# Side-chain replacements in a minibinder against a DUF427 protein

The target is a DUF427 domain-containing protein from Burkholderiales, and the sequence used may cover only one domain of it.

Target sequence: MKAIWNGAVLADSDDIVVVGGDQYFPEAALQRTHTSFSNHRSSSERGQAHYLSLFVNGEFNADAVWFYPEPAEEYPELKGRVAFWKGVQIVD

The site combined a short helical stretch (R32 to H34), strand residues including T35 to F37, F55, E59 and F60, and loop residues such as S38, N39 and G58. It offered aromatic rings to pack against and backbone groups for hydrogen bonding. The binder was a helical miniprotein of 68 residues.

Starting design: SFREMMEEVGEGQGEHAEHNRPFIITVMEAMAKASPEKKQSIYEQFDASDIPFIKDIAKVLKKMIESQ

The predicted pose of the binder on its target:
């Protein structure tokens, strides 16, 4: 599967975990040169989400990537993975 | 100007500095290639952000535009 935004492949992997309808890519597959850490946080039953912003081809997309550095005990499969929203397309 | 960017923003990032350095390079490369209109657009997008690291980058981008 690939995550694509504004003409760039942000991640490309066959090792996908699906939780709650969201595709979680290995963090090692992430094209990190497009990403920067954000101070935004959110909390849920999955743990505390941390975020990355995107910059691709002159366009900025704040907080478009989330991940759980320390997922809740019920969601160990989320550790070391990233997910996408805010217009990022997931394709086969 | 990459060195100037890193002096303005890079020291305060702590554990994120290693991750954010390639991002800064990507931004600087985009600025170097961009038309004056695109440079202004990139600046405005960053300046509109509430993320402190992005706001700090915007300050340097503004100085770059004003020095041209």
């Amino acid at each position: 599967m690939k995550a694509i935004w504004n003409g760039a492949v942000l991640a490309d992997s066959d090792d996908i975990v699906v939780v709650g309808g969201d595709q979680y890519f290995p963090e090692a597959a992430l094209q990190r040169t497009h990403t920067s850490f954000s101070n935004h946080r959110s909390s849920s039953e999955r743990g505390q989400a941390h975020y990355l912003s995107l910059f691709v081809n002159g366009e900025f997309n704040a907080d478009a990537v989330w991940f759980y550095p320390e997922p809740a005990e019920e969601y160990p499969e989320l550790k070391g993975r990233v997910a996408f929203w805010k217009g990022v397309q997931i394709v086969d | 100007s990459f060195r100037e960017m890193m002096e303005e923003v890079g020291e305060g990032q702590g554990e994120h500095a290693e991750h954010n350095r390639p991002f800064i390079i990507t931004v600087m490369e985009a600025m170097a290639k961009a038309s004056p209109e695109k440079k202004q657009s990139i600046y405005e997008q960053f300046d509109a952000s509430d993320i402190p690291f992005i706001k700090d980058i915007a300050k340097v981008l503004k100085k770059m535009i004003e020095s041209q």

The binder's helix 2 ran along target residues R32 to F37 and reached F55, while helix 3 lay against the target's F55 and G58 to F60. Helix 4 and the loop before it met the target's S36, S38, N39 and F60.

Nothing here was measured: all structures were modelled, and each effect came from comparing how well predicted interfaces scored. Every design carried one replacement and was judged against the parent, meaning the best design up to that point.

## Helix 3 and the target's G58 to F60

The first design, K38M, scored about level with the parent, which stayed in place. The binder's K38 had packed against the target's G58, hydrogen-bonded to its backbone and formed a salt bridge with E59. Methionine, with neither a charge nor a side-chain donor, only grazed G58. The lysine's interactions apparently added little, as can happen when polar groups are about equally well served by water.

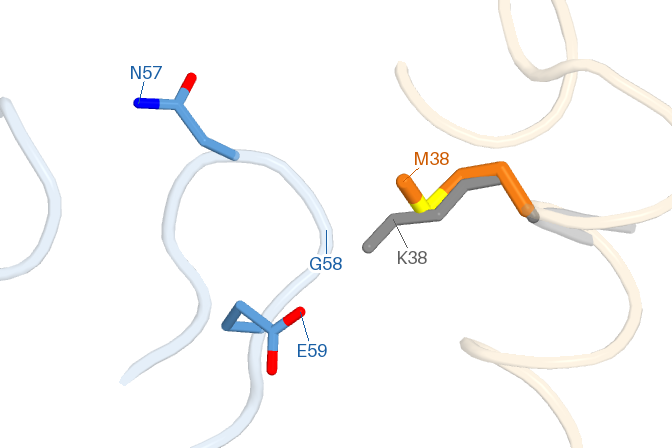
K38M beside the target's N57, G58 and E59, with the old side chain in gray, the new one in orange and target residues in blue. In every panel, a dashed line is a polar contact in that particular model; the description keeps to bonds found in a majority of the models.

With Q45K, predicted affinity fell sharply. The binder's Q45 had hydrogen-bonded to the backbone of the target's G58 and F60 and packed against F60. Lysine traded all this for a salt bridge with the target's E59, while binder T26 gained contact with target F55. A glutamine amide can both donate and accept hydrogen bonds, whereas lysine only donates, so the charge pair was probably a poor substitute for a precise fit to the backbone.

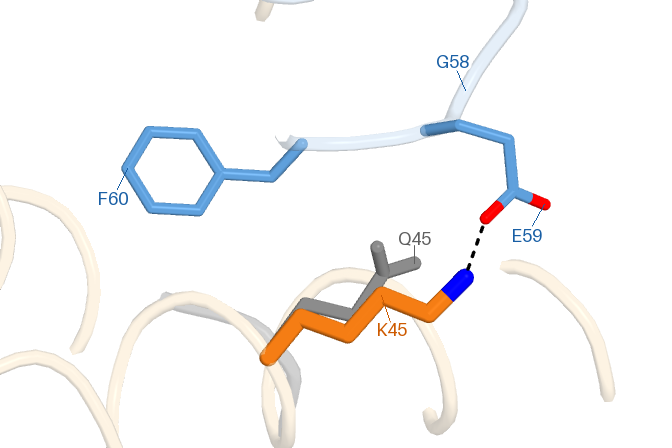
Q45K with the target's G58, E59 and F60.

## Helix 2 and neighboring helix 1

P22H was predicted to impair binding. The binder's proline had rested on the target's T33, but histidine found no stable contact. Nearby, binder N20 lost its packing on target S36 and its hydrogen bond to the F37 backbone. The larger ring may have been hard to accommodate, unsettling this part of helix 2.

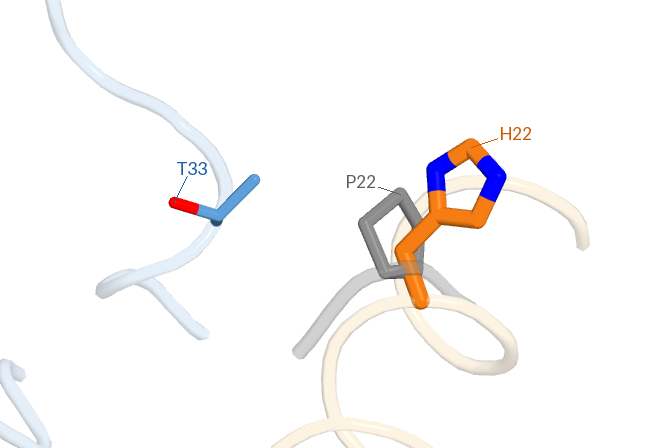
P22H next to the target's T33.

V27I scored far below the parent. Both side chains packed on the target's F55, but with isoleucine present, binder Q45 no longer packed on target F60. One plausible reading is that valine already filled the space, so that even one more carbon disturbed the neighboring helix.

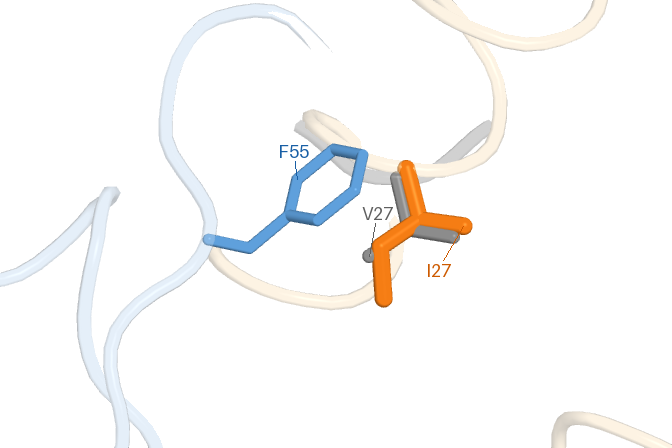
V27I against the target's F55.

V9I raised predicted affinity, and this design became the parent. Neither valine nor isoleucine at this helix 1 position made lasting contact with the target, so the contacts did not explain the gain. Better packing within the binder was one possibility.

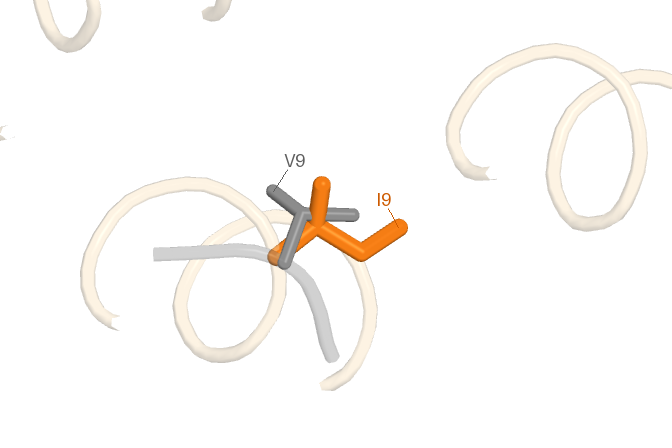
V9I, with no target residue near enough to be drawn.

P22G was expected to help, and it was carried forward alongside V9I. Glycine only brushed the target's T33, where proline had packed against it, so the benefit did not come from added contact. Taken with the histidine result, this suggested that the position favored minimal bulk. Glycine also restores the backbone NH that proline lacks, but histidine does too, so that alone could not account for both outcomes.

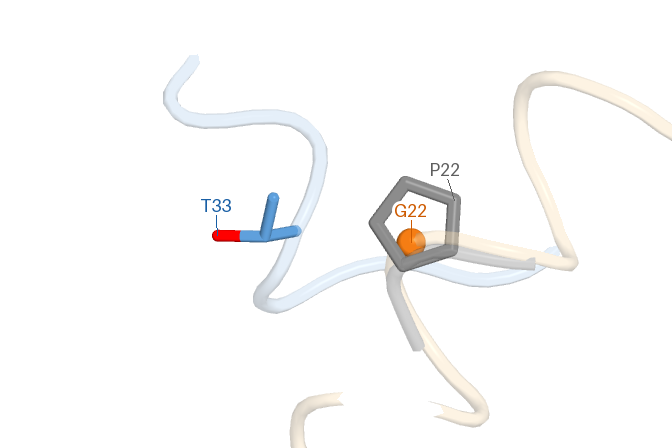
P22G next to the target's T33.

## Around the target's F37 and N39

P52H made the binder less likely to bind, by the model. Its P52, at the start of helix 4, had packed on the target's N39, and histidine kept no consistent contact. Proline often suits the first turn of a helix, where its rigid ring may have provided both local order and a compact packing surface.

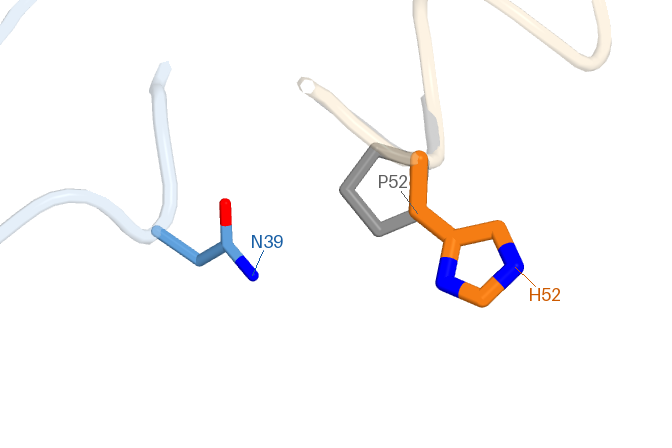
P52H near the target's N39.

Predicted affinity fell with H16L. Leucine packed on the target's F37, as the binder's histidine had. Binder H19 gained a hydrogen bond to the target's R32 backbone and packing on T35, but binder N20 lost its hold on target S36 and F37. A hydrophobic contact with the ring was evidently not enough, perhaps because a polar side chain better supported the local arrangement.

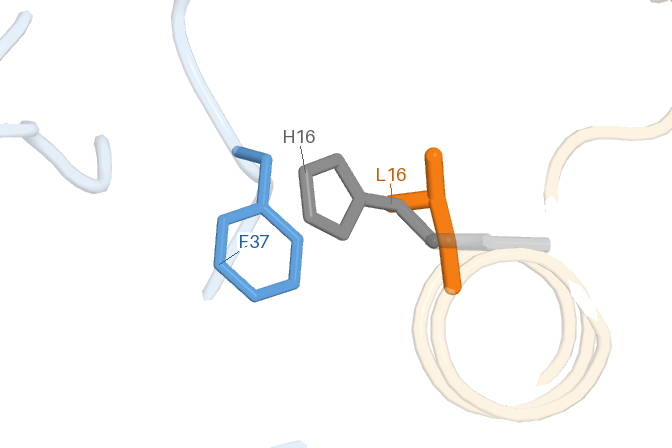
H16L against the target's F37.

P52T was predicted to impair binding severely. Like histidine, threonine failed to maintain the contact with the target's N39, and this time binder N20 also lost its contacts with target S36 and F37. Since a small side chain and a large one both scored below proline, its shape and backbone constraint seemed more important than size alone.

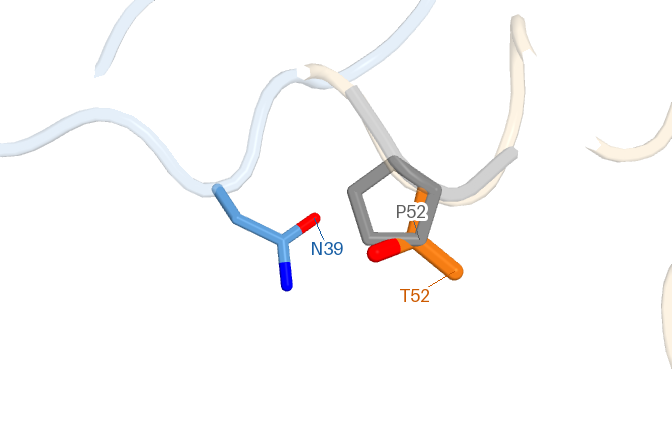
P52T near the target's N39.

## The center of the site, from T33 to F60

T26A brought a large drop in predicted affinity. The binder's threonine had hydrogen-bonded to the backbone of the target's T33. Alanine has no hydroxyl to do so, and it made only glancing contact with target T33 and F55. New packing between binder H19 and target T35 did not compensate, which pointed to the hydrogen bond, and possibly threonine's extra bulk, as valuable.

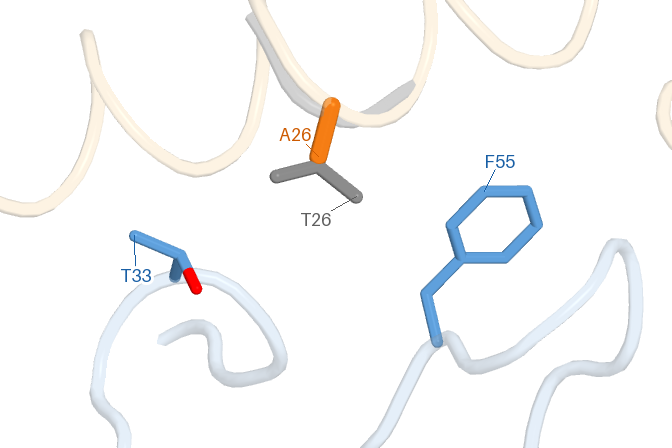
T26A with the target's T33 and F55.

F46L scored below the parent. Leucine still packed on the target's F55 and F60, but binder Q45 lost its packing on F60, and binder N20 lost its contacts with target S36 and F37. Binder H19 picked up a hydrogen bond to the target's R32 backbone. The broad, flat phenylalanine ring probably held the surrounding interface in position better than the smaller leucine could.

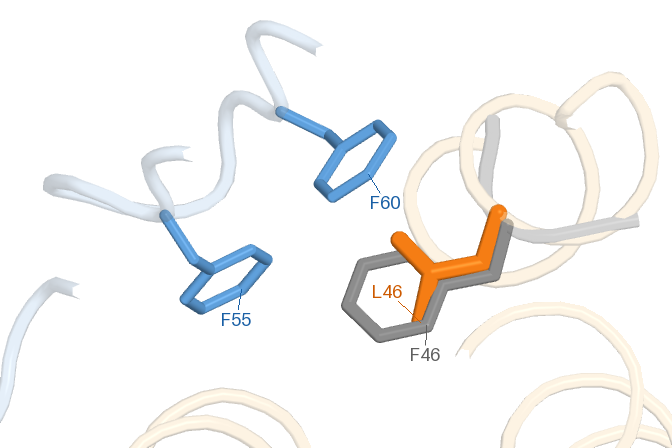
F46L against the target's F55 and F60.

F23H was expected to hurt badly. The binder's F23 had lain across the target's H34, T35, S36 and F55, linking two segments of the site. With histidine, the model could not place the binder reliably, so no new contacts could be read. Histidine is aromatic but smaller and much more polar, and likely ill suited to this central packing role.

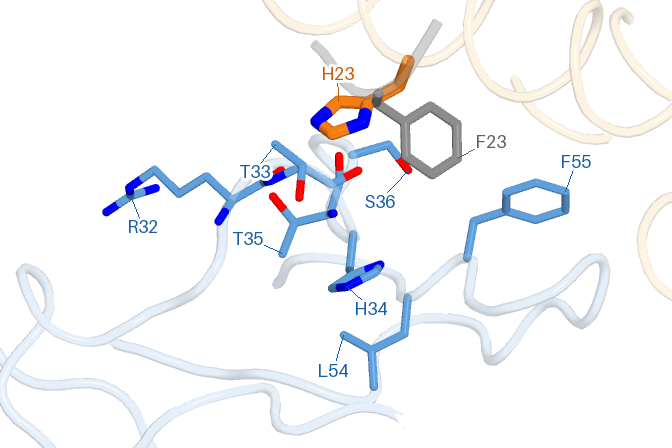
F23H with the target's R32 to S36, L54 and F55.

## Helix 1 and the contacts at F37 and F55

G10L was predicted to improve binding and joined V9I and P22G in the parent. Neither the old nor the new residue had a persistent contact with the target. Leucine favors helices far more than glycine does, so it may have stabilized helix 1, although the contacts themselves offered no explanation.

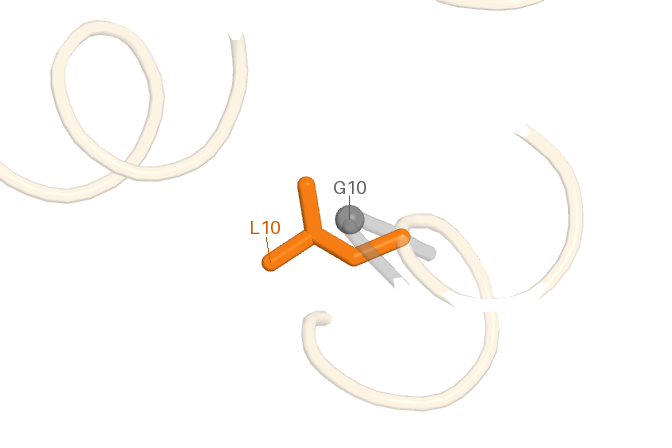
G10L, with no target residue within drawing range.

H16R left predicted affinity about unchanged and was not kept. Arginine preserved the packing on the target's F37 and added a hydrogen bond to target H50, but it also brought its positive charge close to target R41. Those effects may have cancelled. Together with the leucine result, this suggested a preference for a polar side chain with a flat group to lay against F37.

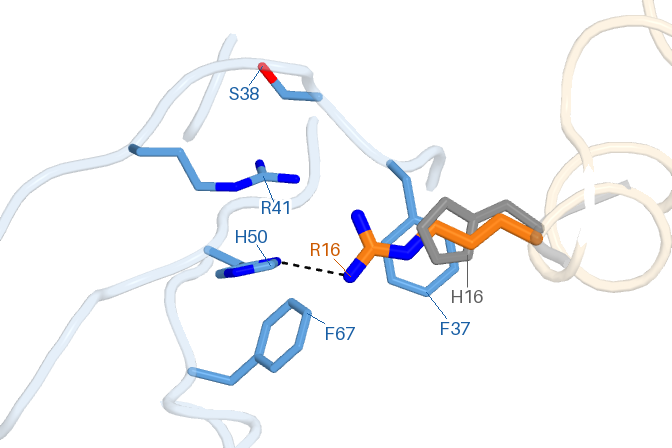
H16R with the target's F37, S38, R41, H50 and F67.

I42V scored much like the parent, so isoleucine was retained. Valine kept the packing on the target's F55 and G58, while binder Q45 lost a contact it had in the parent with target E59. Either branched hydrophobic side chain seemed sufficient here.

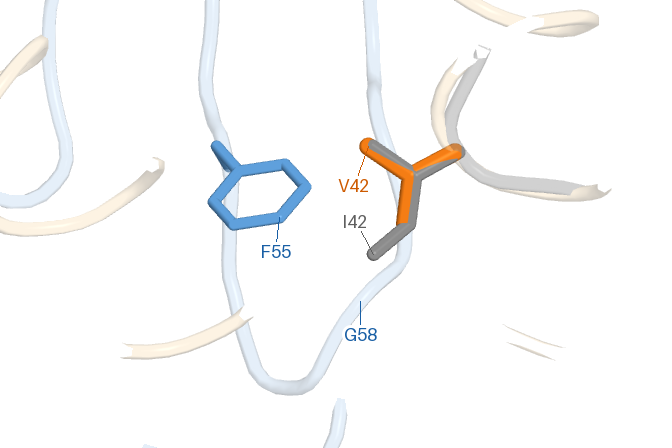
I42V against the target's F55 and G58.

With F23R, the design was far less likely to bind, by the model. As with histidine, the phenylalanine's packing on target H34 to S36 and F55 gave way to a complex too uncertain to interpret. Burying a charge is costly, and both results were consistent with a need for a large nonpolar side chain.

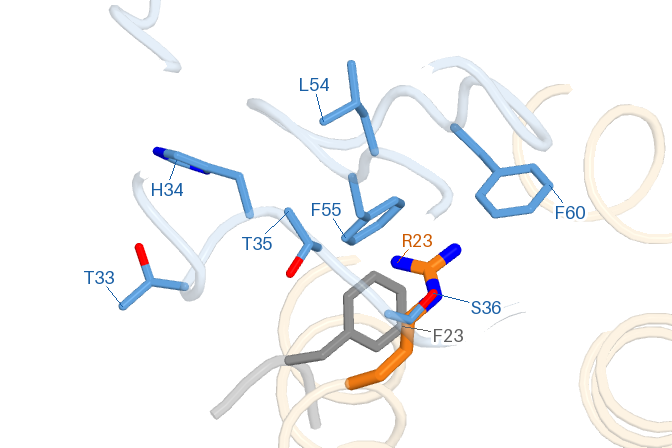
F23R with the target's T33 to S36, L54, F55 and F60.

## The resulting complex

The best design overall combined V9I, G10L and P22G. It scored far above the starting design, and its interface was predicted with confidence. None of the new residues made steady contact with the target, and the original interface was largely preserved.

Final design: SFREMMEEILEGQGEHAEHNRGFIITVMEAMAKASPEKKQSIYEQFDASDIPFIKDIAKVLKKMIESQ

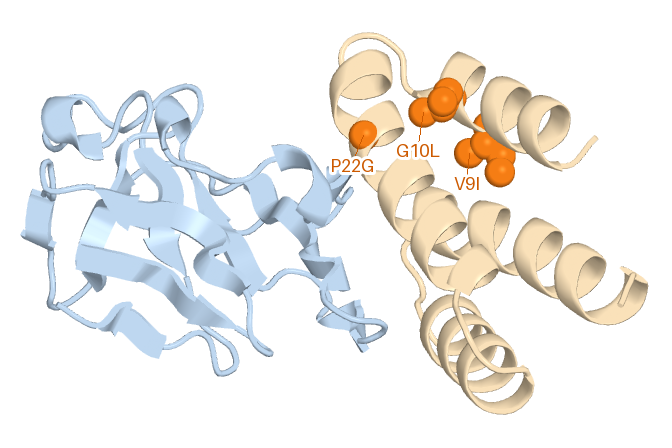
The whole final complex, with the target in pale blue, the binder in pale orange and the side chains that differ from the start as orange spheres.

## What this target wants from a binder

The predictions favored a closely fitted hydrophobic center on the target's F55 and F60. On the binder, that meant phenylalanine at 23 and 46, valine rather than isoleucine at 27, and either isoleucine or valine at 42. Around this center, they favored side chains that hydrogen-bond to the target's backbone: binder T26 to T33, and binder Q45 to G58 and F60. Binder N20 was never replaced, but every design that lost its contacts with target S36 and F37 scored below its parent.

Elsewhere on the binder, the model preferred proline at 52, histidine or arginine at 16, glycine at 22, and isoleucine and leucine at 9 and 10, away from the target. The salt bridge from binder K38 appeared dispensable. The predictions argued against polar or charged side chains at 23, extra bulk at 22 or 27, and giving up backbone hydrogen bonds at 45 for a salt bridge with the target's E59.